Nanobody design against replication factor A protein 3 from Mucorales

The most distinctive residue of the site was a phenylalanine, an aromatic side chain next to a loop bearing a proline and an aspartate. It belonged to the target, replication factor A protein 3 from Mucorales, and the binder was a 118-residue nanobody. All structures and effects described here were computed by a predictive model, and none was measured.

Target sequence: MDKPTPRINSSLREKYIGQTVRVIGKLVSLSGDTAVLESTDNGQILVHVNGESRWGTDYIEVIGQVEPDFTLKEFKTTNLGNDFS

Starting nanobody: QVQLQESGGGLVQAGGSLRLSCAASGSSLSIPLSGWYRQAPGKEREFVAAITERGQTSYADSVKGRFTISRDNAKNTVYLQMNSLKPEDTAVYYCAVIPGENLAKRYWGQGTQVTVSS

Here is the predicted structure of the unmutated complex.
Amino acid sequence: MDKPTPRINSSLREKYIGQTVRVIGKLVSLSGDTAVLESTDNGQILVHVNGESRWGTDYIEVIGQVEPDFTLKEFKTTNLGNDFS
Amino acid sequence: QVQLQESGGGLVQAGGSLRLSCAASGSSLSIPLSGWYRQAPGKEREFVAAITERGQTSYADSVKGRFTISRDNAKNTVYLQMNSLKPEDTAVYYCAVIPGENLAKRYWGQGTQVTVSS
């Protein structure tokens, strides 16, 4: 039985190292296999993107694993649109 | 552009201590993530320690309790205090940073050699 994947912001990464989490953020930049999201607490998170993911809107939910260096290894993205509040 | 200046490496006896420094310059960018990595000869680079802009820290299991990462935000400098050094800690130590402004890119220093003799 899988428990719901926790939604966290940048400040909570320390508590979730090694775990799969959800992060909602604004796409700040995307370059090659990495992206930077600004999460809801205004912290920036480096995301190692999955080559199959499509980053098509300003606001994205990322499901991924928190790495020991505080980066996020992306498993899946969901485009949330360009006007998120 | 961000430029990294590493210092503090050298030769030390087992059980000794070293303090590594990594100064970031070239821009007034905030640096939300900084870390130390190391690479021993013939091995892959491995994570050692990381620190966030807010001071949250993470360590590799092999160094917990012996190494302490810290930062001085006013100086854009990150430190690695290494205590109780073992020959297995011998490696080139690399500083890495992720600046917050417009970059999905990690910048690396050139590395500093740490050699721990038995």

Residues are numbered sequentially along each chain, without an antibody numbering scheme. In the starting model, binder L33, A50, T52 and S58 gathered around that phenylalanine, target F70. Binder F47 lay against target P68 and D69, and binder R106 formed a salt bridge with D69. Binder Q56 reached a target helix at S11 and E14.

1. The first mutant combined P to Y at position 32 in CDR1 with R to Y at position 54 in CDR2, and was a better predicted binder than the start. P32 had only grazed target Q44, whereas Y32 rested against it and hydrogen-bonded to its backbone and to target R13. Y54 traded the arginine's salt bridge with target D41 for contact with S10 and S11, including a hydrogen bond to S10. Elsewhere, binder E53 gained a salt bridge with target R13 and binder T57 a backbone hydrogen bond to E14, while binder Y37 lost its bond to D69. Closer engagement of the helix may explain the gain, though neither edit could be credited alone. Both were carried forward.

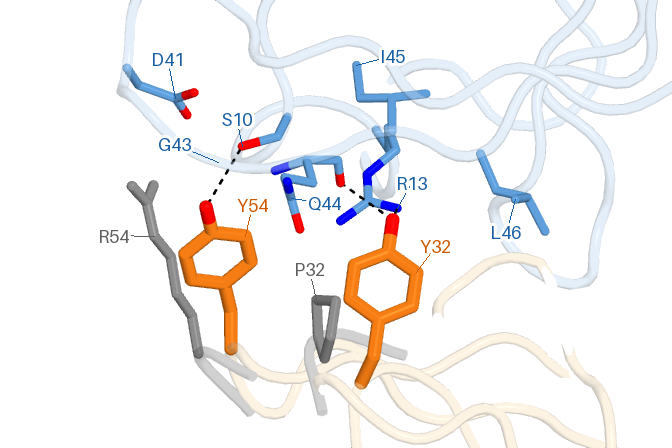
P to Y at position 32 and R to Y at position 54 near target S10, R13, D41 and Q44, with old side chains gray, new ones orange and target residues blue. In every panel, a dashed line is a polar contact in that particular model; a bond that most other predictions lack is treated as absent in the text.

2. Changing S to T at position 58 in CDR2 was predicted to weaken binding relative to the best design so far. S58 had hydrogen-bonded to the backbone of target P68 and touched F70. The mutant could not be placed reliably, so its contacts were unknown. Threonine keeps the hydroxyl but branches close to the backbone, which may have been awkward here. The serine stayed.

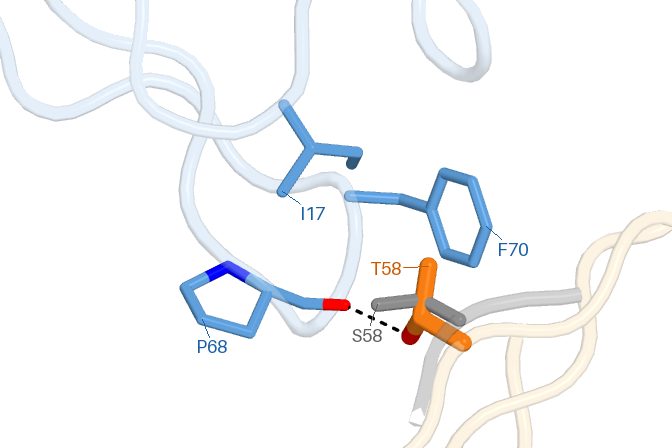
S to T at position 58, with target I17, P68 and F70.

3. With E to A at position 53 and Y back to R at position 54, both in CDR2, predicted affinity was much lower. No dependable pose emerged. Alanine could not maintain the salt bridge from E53 to target R13, and arginine brought positive charge near R13 in place of a ring lying on S10 and S11. Either could have contributed, and both were discarded.

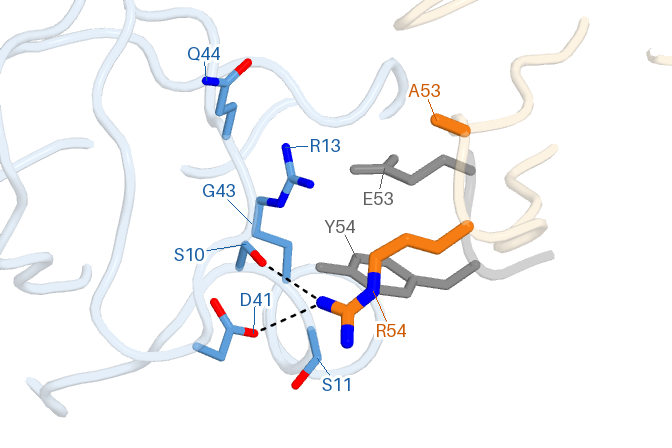
E to A at position 53 and Y to R at position 54, with target S10, S11, R13 and D41.

4. The next mutant carried Y to W at position 54 and S to G at position 58, and the predicted effect was negative. Its placement was uncertain. Tryptophan is bulkier than tyrosine and lacks the hydroxyl available to target S10, while glycine has no side chain to offer P68 or F70. Neither edit was kept.

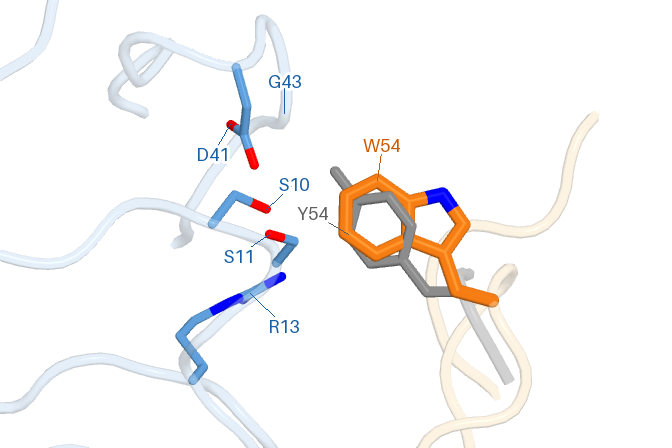
Y to W at position 54, with target S10, S11 and R13.

5. Together, L to Y at position 33 in CDR1 and A to S at position 50 in CDR2 were predicted to destabilize the complex greatly. L33 had leaned on target F70, and A50 on both D69 and F70. The model found no convincing arrangement for the mutant. Adding bulk and polarity around the target's ring may have disturbed a close fit, and the pair was dropped.

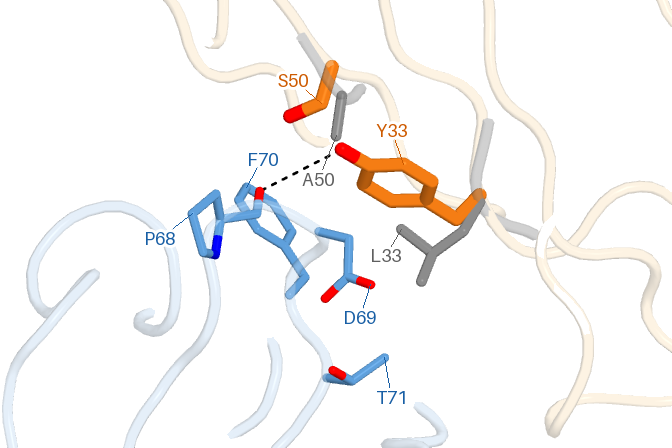
L to Y at position 33 and A to S at position 50, with target P68, D69, F70 and T71.

6. Pairing Y to G at position 32 with T to Y at position 52 in CDR2 gave a far poorer predicted binder, without a trustworthy pose. Glycine removed the side chain that had reached target R13 and Q44. Tyrosine put a large ring where a compact threonine had met F70. Lost contact and crowding were both plausible causes, and the best design so far was unchanged.

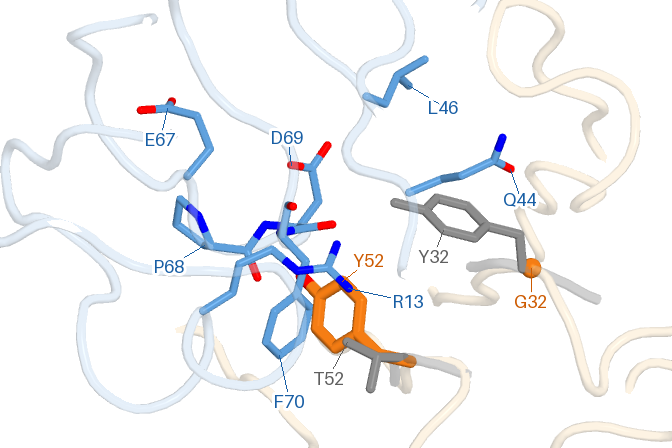
T to Y at position 52 and Y to G at position 32, laid onto the earlier design's pose, with target R13, Q44, L46 and F70.

7. Predicted affinity was lower for E to N at position 53 combined with Y to W at position 54. Asparagine is shorter than glutamate and neutral, so it could not form the salt bridge with target R13. Tryptophan again replaced the tyrosine beside S10 and S11. The pose was too uncertain to show which mattered, and both edits were set aside.

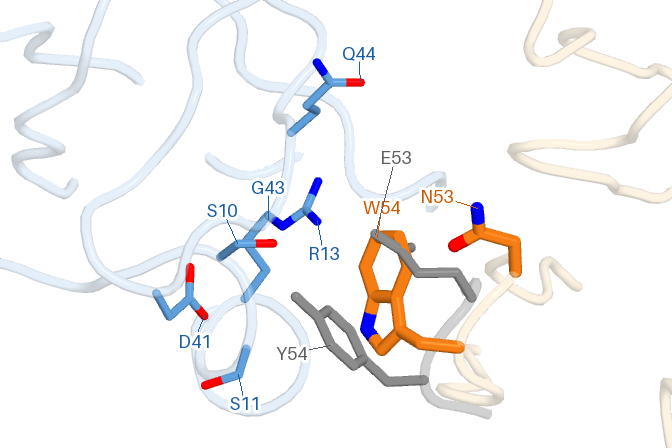
E to N at position 53 and Y to W at position 54, with target S10, S11, R13 and Q44.

8. Y to D at position 54, together with R to S at position 106 in CDR3, was predicted to weaken binding sharply. No reliable structure resulted. Aspartate offered little nonpolar surface to target S10 and S11, and serine could not replace the salt bridge between R106 and target D69. The mutant probably lost support in separate parts of the site, and it was not retained.

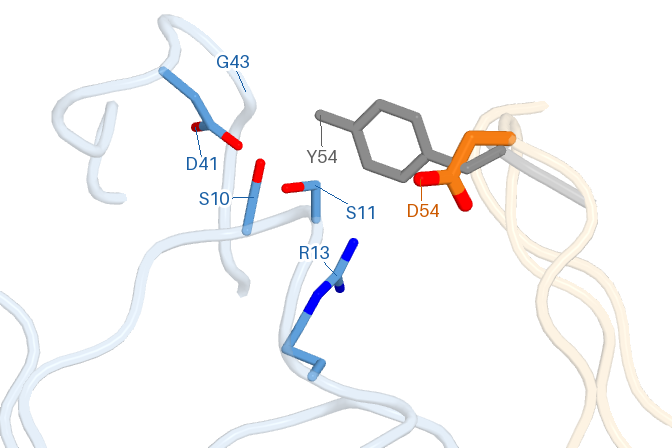
Y to D at position 54, laid onto the earlier design's pose, with target S10, S11, R13 and D41.

9. For A to R at position 50 with Y to N at position 54, the predicted effect was strongly negative. Arginine might seem a natural partner for target D69, but it would have to fit where only a methyl group had met D69 and F70. Asparagine meanwhile offered less surface to the helix than tyrosine. With no secure pose, these remained inferences, and neither edit was adopted.

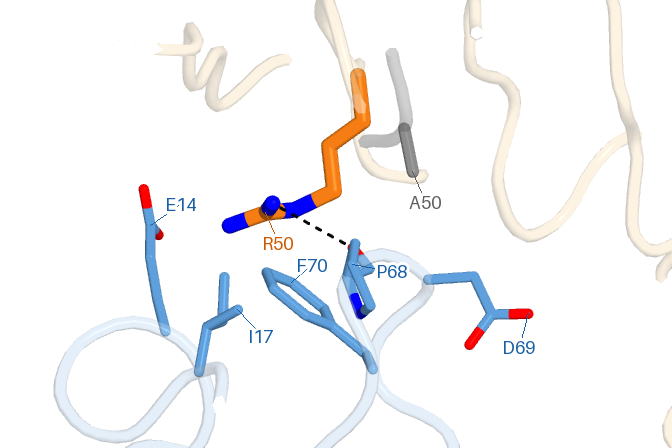
A to R at position 50, with target E14, P68, D69 and F70.

10. A mutant with Y to F at position 32 and S to R at position 58 was a much poorer predicted binder. Phenylalanine kept the ring but lacked the hydroxyl that had presumably bonded to target R13. Arginine put a long, charged chain where serine had fitted beside P68 and F70. The binding mode was unresolved, and the pair was rejected.

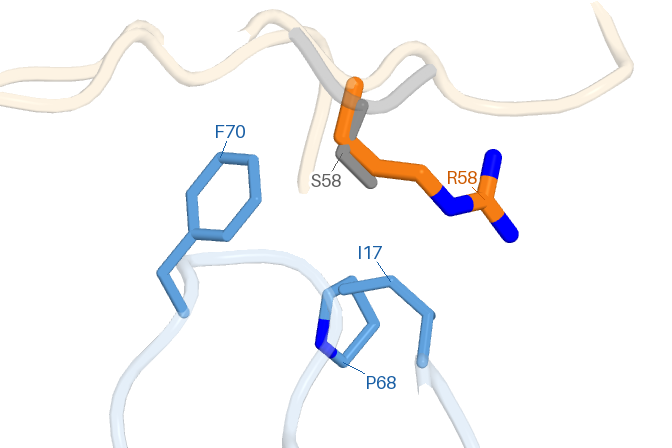
S to R at position 58, with target I17, P68 and F70.

11. On its own, A to S at position 50 was predicted to destabilize the complex severely, and left no credible pose. This isolated an edit from mutant 5 and showed that it sufficed for a large predicted loss, leaving the effect of tyrosine at position 33 unknown. An added hydroxyl may have been too bulky, or costly to bury, against target D69 and F70. A preference for a small nonpolar residue would also fit the arginine result, and A50 remained.

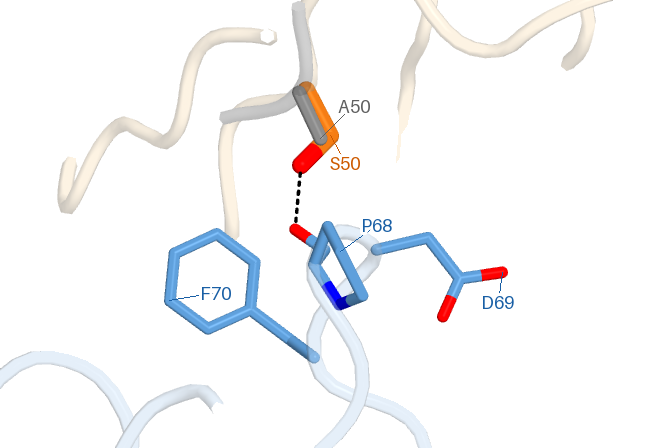
A to S at position 50, with target P68, D69 and F70.

12. Introducing T to K at position 57 and S to V at position 58, both in CDR2, left predicted affinity far lower and the pose undetermined. T57 had bonded to target E14 through its backbone, which lysine could in principle also do. Valine had no side-chain donor for the P68 backbone and shared the branching of threonine in mutant 2. That made valine a suspect without clearing lysine, and neither went forward.

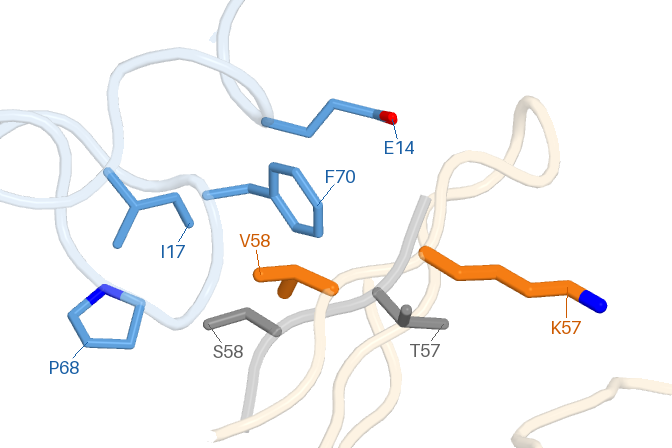
T to K at position 57 and S to V at position 58, with target E14, I17, P68 and F70.

13. The single edit T to N at position 52 was predicted to strengthen binding greatly. N52 lay against target F70 just as T52 had, while binder L33 shifted its contact from F70 to D69. These small changes did not explain the size of the gain. The compact amide may have fitted beside the ring better or steadied CDR2. This mutant became the best design so far.

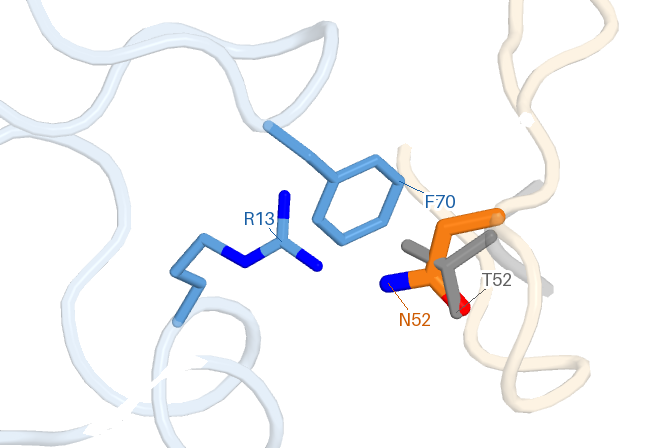
T to N at position 52, with target R13 and F70.

14. I to P at position 51 in CDR2, made with Y to T at position 54, had a large negative predicted effect. Like the isoleucine, P51 only brushed target F70, but T54 made no lasting contact where tyrosine had met S10 and S11. Binder Y32 lost its hydrogen bond to R13 and binder A50 its contact with F70, although binder I98 gained contact with L46. Proline restricts the backbone and may have distorted the loop. Both edits were abandoned.

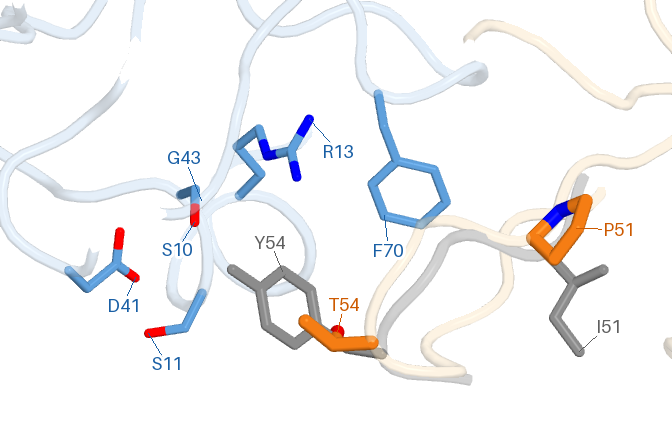
I to P at position 51 and Y to T at position 54, with target S10, S11, R13 and F70.

15. Combining Y to F at position 54 with R to H at position 106 was predicted to weaken binding. F54 still covered target S10 and S11 but lost the hydrogen bond to S10. H106, shorter than arginine and usually neutral, gave up the salt bridge with target D69 and scarcely reached L46. The missing charge pair was a plausible cause, though it was not tested alone. Neither edit was kept.

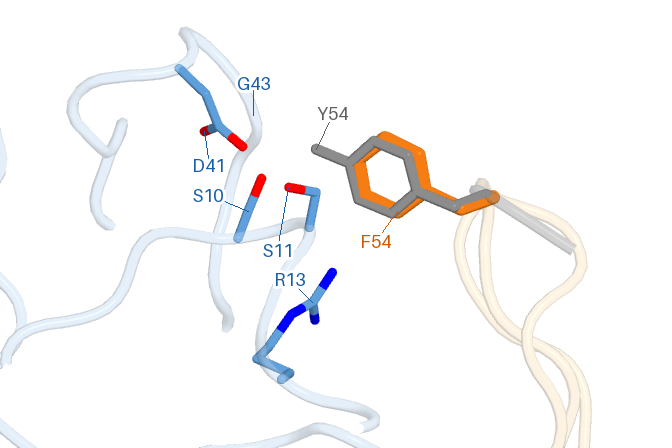
Y to F at position 54, with target S10, S11 and R13.

16. Y to L at position 54 and S to N at position 58 were jointly predicted to stabilize the complex. L54 kept contact with target S11 but let go of S10, so that hydrogen bond was dispensable in this combination. N58 preserved the bond to the P68 backbone and the contact with F70, and also reached target I17. Unlike the other replacements at position 58, asparagine combined a donor and modest size with no branch next to the backbone. That may have helped, but the credit belonged to the pair, which formed the best design so far.

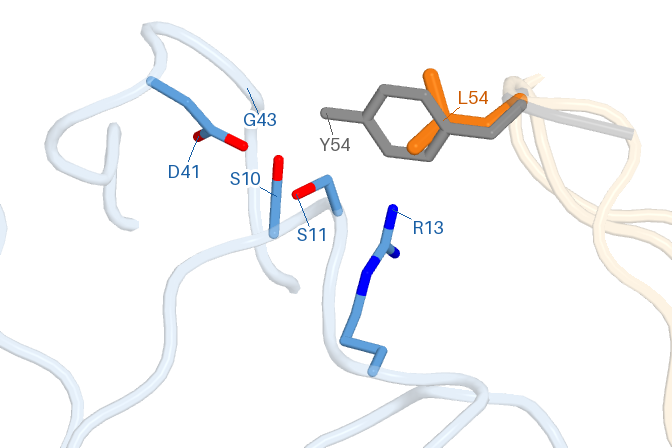
Y to L at position 54, with target S10, S11 and R13.

17. Changing S to G at position 28 in CDR1 left predicted affinity essentially unchanged. Neither residue made persistent contact with the target, which probably explains the tolerance. Binder Y32 lost its packing against target Q44 without an evident cost. The edit was not carried forward.

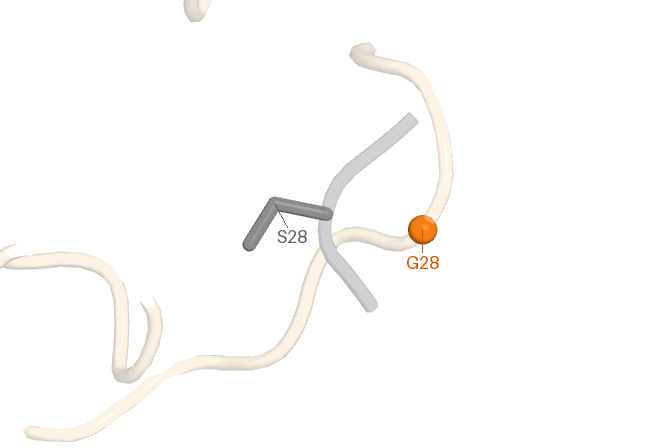
S to G at position 28, with no target residue near enough to be drawn.

The best design overall was mutant 16, which differed from the start at Y32, N52, L54 and N58. It was a far better predicted binder, and its interface was modelled with confidence.

Final nanobody: QVQLQESGGGLVQAGGSLRLSCAASGSSLSIYLSGWYRQAPGKEREFVAAINELGQTNYADSVKGRFTISRDNAKNTVYLQMNSLKPEDTAVYYCAVIPGENLAKRYWGQGTQVTVSS

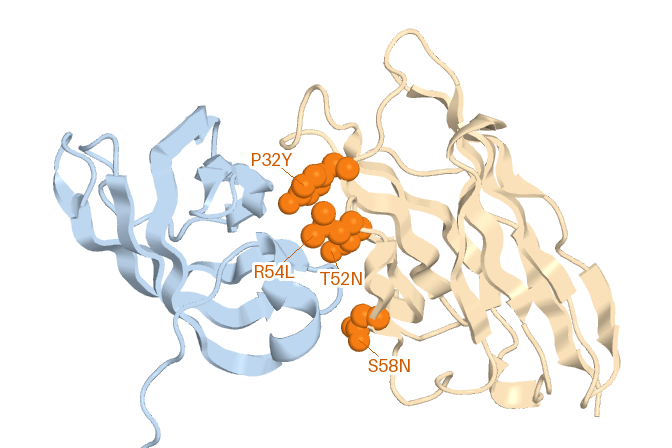
The whole final complex, with the target pale blue, the binder pale orange and side chains that differ from the start shown as orange spheres.

The predictions favored compact binder side chains around target P68, D69 and F70: a small nonpolar alanine at position 50, asparagine at 52, and an asparagine at 58 able to bond to the P68 backbone and reach I17. The edit at position 52 gave the only gain traceable to a single change. Binder L33 and F47 completed this patch.

Around it, the favored design paired binder E53 with target R13 and binder R106 with target D69. Tyrosine at position 32 linked R13 to the strand carrying Q44 and L46, while leucine at 54 and Q56 and T57 met the helix at S11 and E14. The clearest edits to avoid were serine at position 50 and threonine at 58, each unfavorable alone. Paired edits also argued, less firmly, against bulky residues beside F70, proline at 51, removal of the tyrosine at 32, and loss of either salt bridge.